Redesigning a nanobody against a YciI-like protein

The target is a YciI-like protein from Pseudomonadota: MKNIFVVILRYIVPIETIDEYRSAHLNFLDHLYTKGVFITSGTQNPRSGGIMLAKAENRSALKTILAEDPFNVHNLAEYQIIEFTPTRYSEKFKAILDETQ

The starting binder is a nanobody, numbered sequentially along its chain: EVQLVESGGGLVQPGGSLRLSCAASGVTFSDSQMGWFRQAPGKGREFVATHTSIGGRGRTNYADSVKGRFTISRDNAGNSVYLQMNSLRAEDTAVYYCLFRDLSGDYWSGQYAYWGQGTQVTVSS

Predicted structure:
Amino acid sequence: MKNIFVVILRYIVPIETIDEYRSAHLNFLDHLYTKGVFITSGTQNPRSGGIMLAKAENRSALKTILAEDPFNVHNLAEYQIIEFTPTRYSEKFKAILDETQ
Amino acid sequence: EVQLVESGGGLVQPGGSLRLSCAASGVTFSDSQMGWFRQAPGKGREFVATHTSIGGRGRTNYADSVKGRFTISRDNAGNSVYLQMNSLRAEDTAVYYCLFRDLSGDYWSGQYAYWGQGTQVTVSS
């Protein structure tokens, strides 16, 4: 069972610059949703950054993936990576963690 | 203290070549990104190329405008980065800045990335 990662982005450039790269960032996320890396993601409210919930083999694998984010490549955001092992969860979330019957 | 020392800029004719170098000191060789951004007069700072090392594996990224003409490389110790610039064009004229970002740990502080002072590249006939 893979661990869960919370990734918190904080924008470090004006929102206009973020918007310039937003399409590329969203394409990056879409690719990783297809691969099953990201569970969910969204813009912080108020709009100061983003949050992503991910499953990855390990921390190094996730960091390799995140390094290719256009927001990272272009130095537009800070990243905080928090790894945890789920010990309690709702029944619906259990399906995300494990498929075995 | 992290310090970045840039060299290799100059004046060159269109179609010519230059090799930029950036030596970093005061850094721990680990998960990190080094690379180059440039700024032409009256324009914002533009991404050129990066070399990113995570878990001992390197990856490169290039701006579309320089793909096939520029090559970024990094020495085995990881403290120096180079930009080989071939087939230079007038639009490559800019101040080129070296970047270092520490990607070790779980906090990637972009606002505290280290930048060099810049080296001027001028492409003119």

All structures and effects described here are computed by a structural model, so they are plausible predictions that no measurement has verified.

1. Q: In the binder's CDR3, S109 hydrogen-bonds to target E78. What predicted consequence does S109->F have for binding? A: Binding becomes stronger, and this mutant is the new baseline. The ring packs against target E78, Y79 and Q80, and covering this stretch of strand is probably worth more than the lost hydrogen bond.

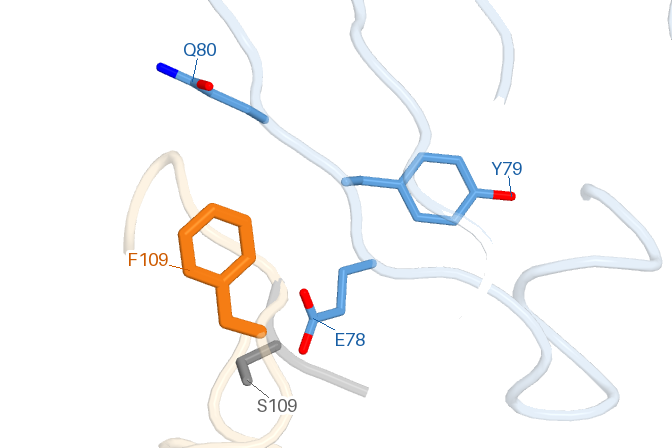
S109->F beside target E78, Y79 and Q80, with the old side chain gray, the new one orange and target residues blue. Only one of the repeated predictions is pictured each time, with dashes for its possible hydrogen bonds; the description keeps to bonds found in a majority of the models.

2. Q: Binder A113, in CDR3, has no lasting contact with the target. Could you tell me whether the A113->R mutant loses or gains predicted affinity relative to the baseline? A: Neither, so the baseline stays. The arginine reaches target N75, hydrogen-bonding and packing there, but may pay as much to immobilize its long side chain as it earns.

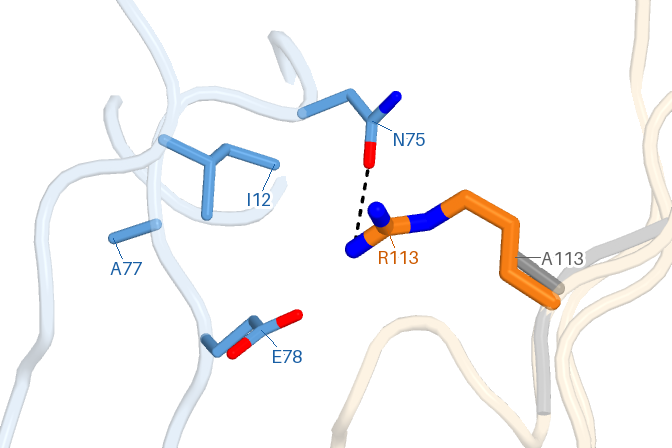
A113->R with target I12, N75, A77 and E78.

3. Q: Binder R101, in CDR3, hydrogen-bonds to the side chain and backbone of target N72. What is your best estimate: does R101->K strengthen, weaken or preserve binding? A: Preserves it, by this prediction, and the swap is not kept. Lysine retains those bonds and adds one to target N75. Either positively charged donor seems to suit this end of the target helix.

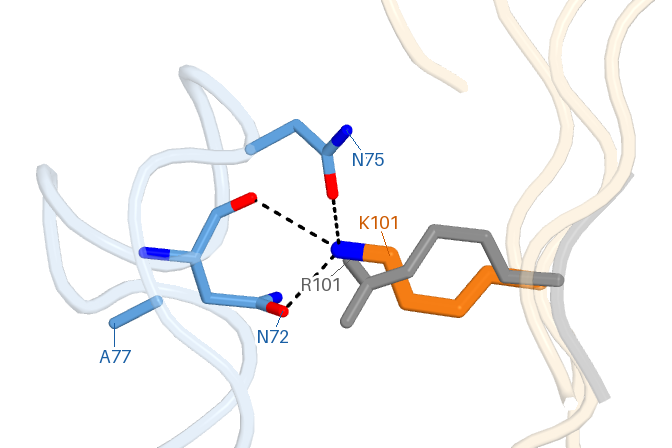
R101->K with target N72, N75 and A77.

4. Q: Binder L103, in CDR3, hydrogen-bonds through its backbone to target K63. Does L103->E make the modelled association less stable? A: Yes, much less, and the swap is dropped. The model cannot place this mutant with confidence, so no new contacts can be read. Perhaps the leucine supports the loop's shape in a way a charged side chain cannot.

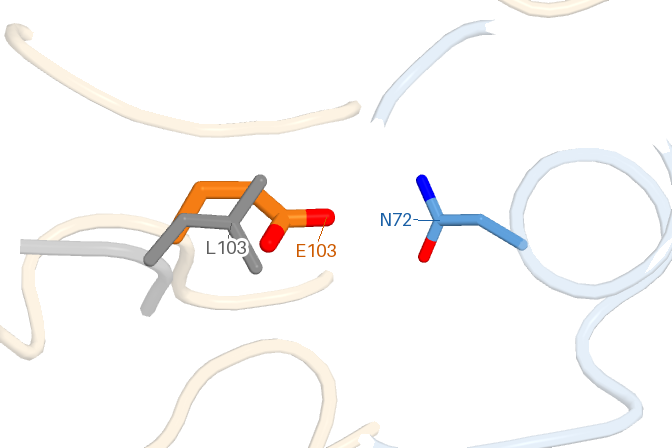
L103->E with target N72.

5. Q: Binder R59, in CDR2, packs against target E68. What does R59->V do to predicted binding? A: It is essentially unchanged, and the baseline stands. Valine only grazes E68, which suggests that the arginine contributes little despite its complementary charge.

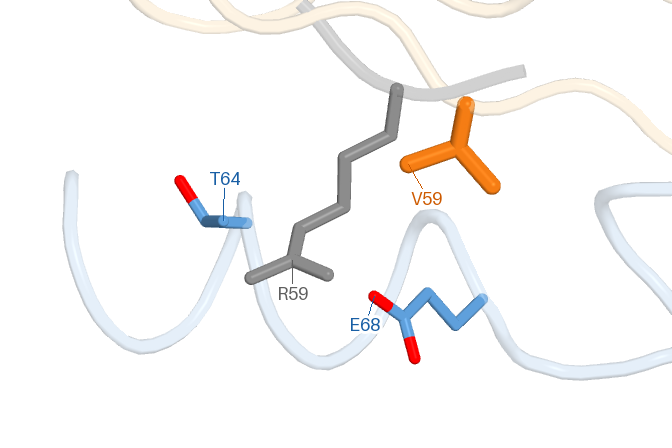
Binder R59->V with target T64 and E68.

6. Q: Binder G110, in CDR3, makes a backbone hydrogen bond to target E78. Would you expect the G110->S mutant to lose or gain affinity? A: It gains a great deal of predicted affinity and becomes the baseline. The backbone bond stays, and the new hydroxyl also bonds to E78. A small donor suits a carboxylate, and replacing glycine may also steady the loop.

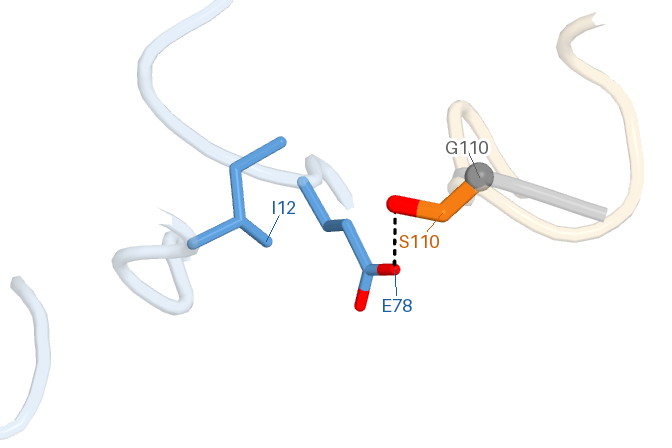
G110->S with target I12 and E78.

7. Q: With S110 in place, binder A113 still makes no stable target contact. By your estimate, does A113->R now strengthen, weaken or preserve binding? A: Weakens it, in the model, so alanine stays. The arginine again hydrogen-bonds and packs with target N75. The contacts do not explain why a previously neutral swap now hurts.

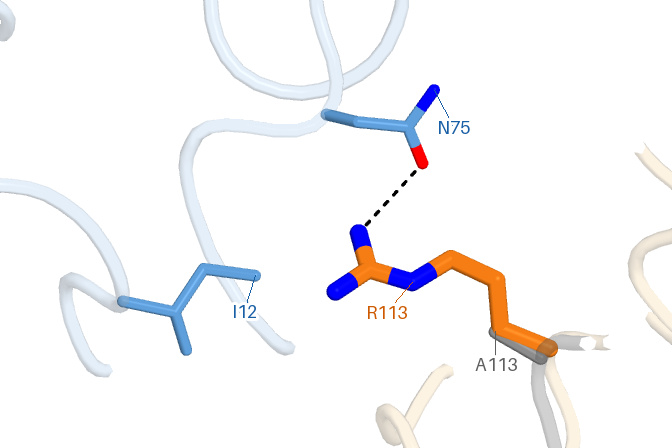
A113->R with target I12 and N75.

8. Q: Binder R101 bonds to target N72, while binder A113 remains out of steady contact. Do R101->K and A113->R together make the predicted association less stable? A: No, it becomes more stable, and both enter the baseline. K101 keeps the bonds to N72 and packs on target N75, while R113 bonds to N75 and the backbone of target A77. Elsewhere, binder Q33 gains bonds to target N72 and the A67 backbone, the binder's G105 backbone bonds to target K63, and binder I54 leaves target T64. The slimmer lysine may make room for the arginine, although R101->K has not been tried alone alongside S110, so the credit goes to the pair.

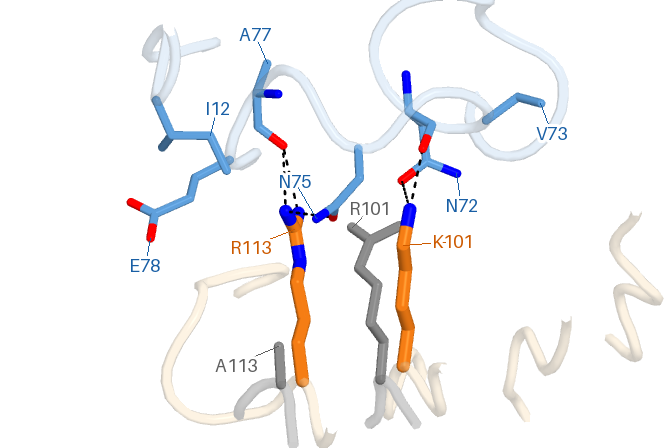
R101->K and A113->R with target I12, N72, V73, N75, A77 and E78.

9. Q: Binder D31, in CDR1, just brushes target K63. What consequence does D31->Y have for computed binding? A: None to speak of, and the baseline is unchanged. Tyrosine hydrogen-bonds to target S60 and packs on S60 and K63. Binder I54 regains target T64, but binder L99 loses its packing on target N75, so gains and losses may cancel.

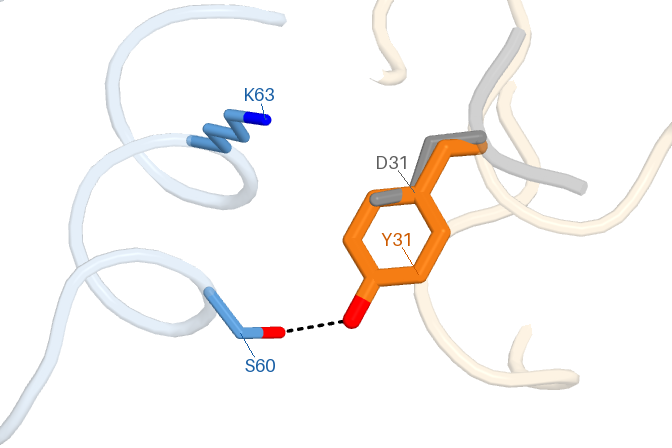
D31->Y with target S60 and K63.

10. Q: Binder R59 now makes only glancing contact with target T64 and E68. Can you tell me whether the R59->N mutant loses or gains predicted affinity? A: Neither, and arginine stays. Asparagine hydrogen-bonds to E68, but with arginine, valine and asparagine performing alike, this position appears to carry little weight.

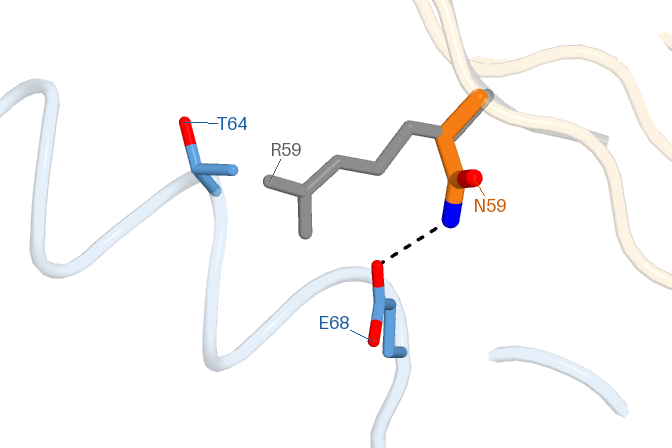
Binder R59->N with target T64 and E68.

11. Q: Binder S110 bonds to target E78 through both backbone and hydroxyl. Would you estimate that S110->L strengthens, weakens or preserves binding? A: Weakens it, by this prediction, so serine stays. Leucine keeps the backbone bond and packs on target I12 and E78, but it has no hydroxyl, and binder Q33 loses its bond to target N72. Hydrophobic bulk seems a poor substitute for a donor beside this carboxylate.

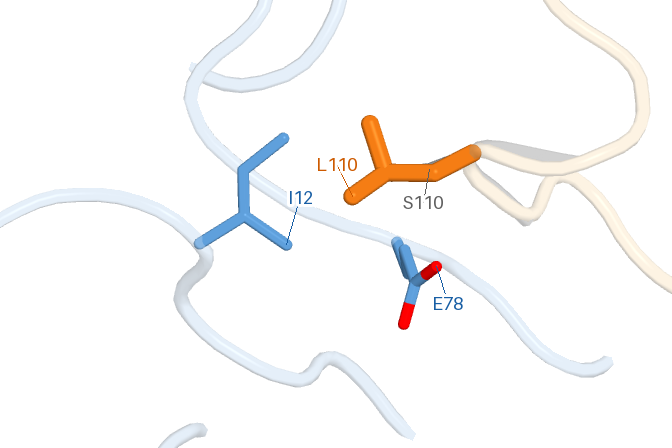
S110->L with target I12 and E78.

12. Q: Binder I54, in CDR2, packs on target K63, and binder K101 bonds to target N72 and packs on N75. Do I54->P and K101->Q make the modelled association less stable? A: Yes, and neither is kept. Proline has no lasting target contact, and glutamine retains only the bond to the N72 side chain. Binder R113 picks up contacts with N72 and N75, but binder L99 loses N75 and binder F109 loses target Y79 and Q80. Either swap could be responsible.

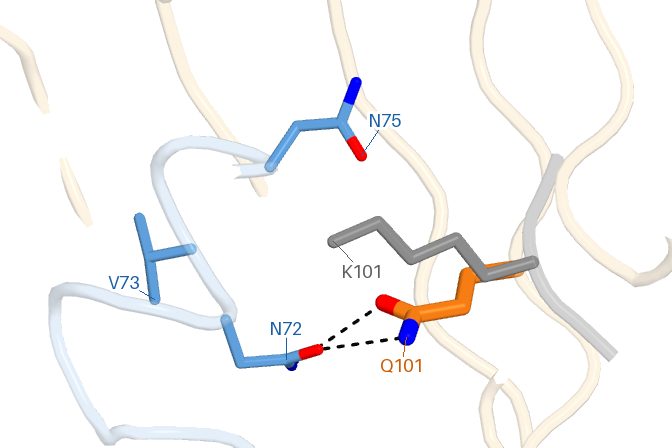
K101->Q with target N72, V73 and N75.

13. Q: Binder D31 still lies only lightly against target K63. What is the predicted consequence of D31->N? A: Binding is about the same, and the baseline holds. Asparagine makes no steady contact, so neither charge nor contact seems to matter much here.

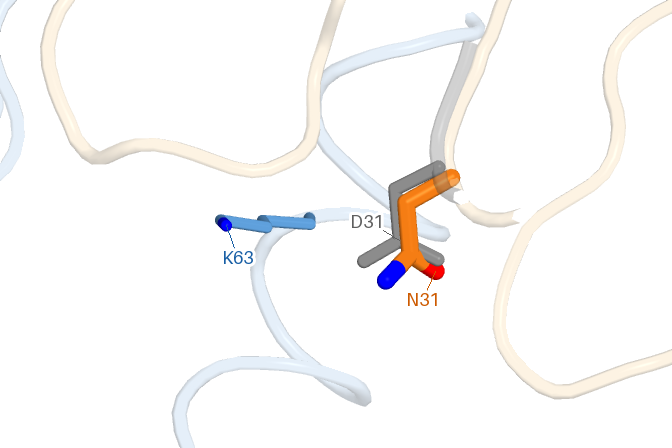
D31->N with target K63.

14. Q: In CDR3, binder Y107 packs on target Q80, and binder F109 on target E78, Y79 and Q80. Could you say whether the mutant with Y107->T and F109->H loses or gains affinity? A: It loses predicted affinity and is set aside. Threonine merely skims Y79 and Q80, histidine packs only on E78, and binder L99 loses target N75. Reduced coverage of the strand is the likely cost, though it cannot be assigned to one swap.

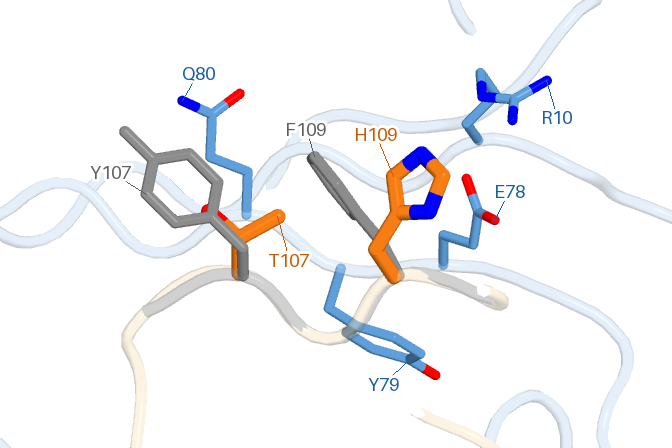
Y107->T and F109->H with target R10, E78, Y79 and Q80.

15. Q: Binder I54 rests on target K63, and binder Y107 on target Q80. What is your estimate for I54->L with Y107->S: is binding strengthened, weakened or preserved? A: Weakened, in the model, and both are dropped. Leucine still packs on K63, whereas serine scarcely reaches target Y79 and Q80. Both mutants lacking Y107 fare worse, which hints that its ring matters, but neither isolates it.

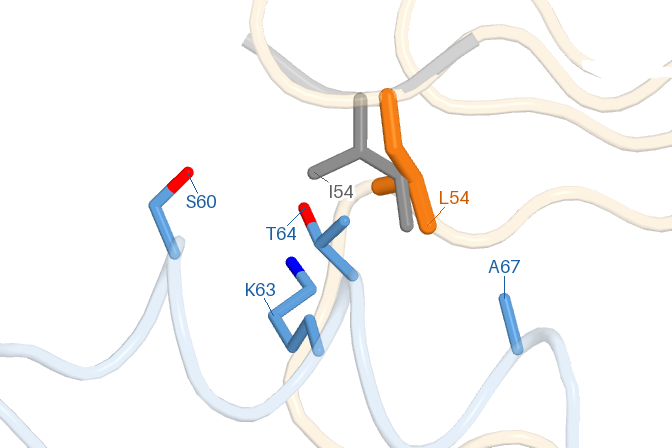
I54->L with target S60, K63, T64 and A67.

16. Q: Binder L99, in CDR3, packs on target N75. Does L99->I make the predicted association less stable? A: No, stability is about the same, and leucine stays. Isoleucine hardly meets N75, and binder K101 loses its bond to the target N72 side chain, so these particular contacts appear dispensable.

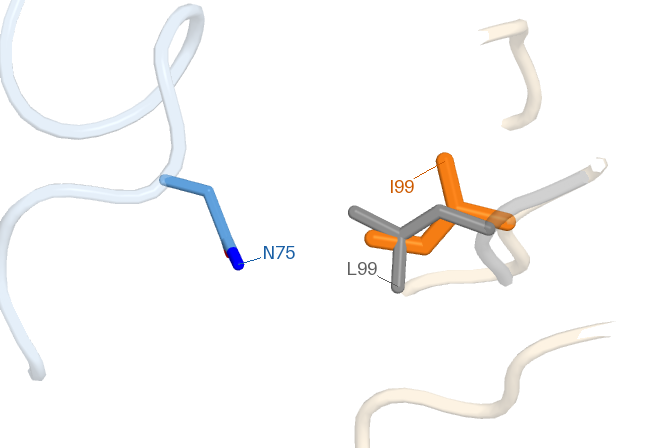
L99->I with target N75.

17. Q: Binder K101 bonds to the side chain and backbone of target N72 and packs on N75. What consequence does K101->Q alone have for predicted binding? A: Binding becomes far weaker, so lysine stays. Glutamine keeps only the side-chain bond to N72. Binder R113 gains packing on N75, but binder Q33, N61 and L99 lose contacts with target N72, E68 and N75, respectively. Since arginine and lysine both serve, this site probably needs a long, positive donor that reaches the N72 backbone. The contacts leave unclear why the loss is milder alongside I54->P.

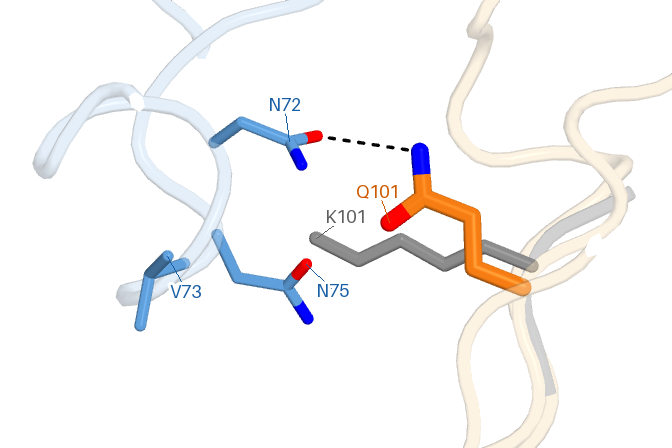
K101->Q with target N72, V73 and N75.

The best design is mutant 8, which carries R101->K, S109->F, G110->S and A113->R and is predicted, with a confidently modelled interface, to bind far better than the start: EVQLVESGGGLVQPGGSLRLSCAASGVTFSDSQMGWFRQAPGKGREFVATHTSIGGRGRTNYADSVKGRFTISRDNAGNSVYLQMNSLRAEDTAVYYCLFKDLSGDYWFSQYRYWGQGTQVTVSS

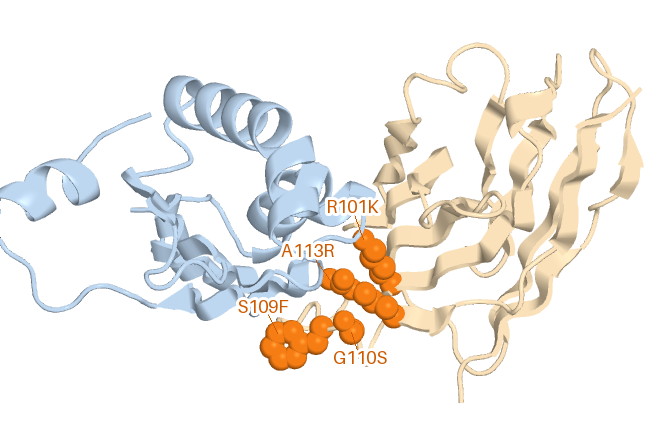
The final complex, with the target pale blue, the binder pale orange and the changed side chains as orange spheres.

What does this target want? The predictions favor a CDR3 that lies along the target strand from E78 to I81, with phenylalanine at binder position 109, a small hydrogen-bond donor at 110 and probably an aromatic ring at 107. For target N72 and N75, they favor a positive side chain at binder position 101, and arginine at 113 only in partnership with K101.

Several untested binder residues also carry the modelled interface. W108 packs between the target's helix and strand, D106 forms a salt bridge with target R59, and both pair with the strand's backbone. Framework F37 and F47 cover target H74.

Binder positions 31 and 59 tolerate the swaps tried, as does 99, without predicted gain. The predictions argue against glutamate at 103, glutamine at 101, leucine at 110 and trimming the rings that cover the strand.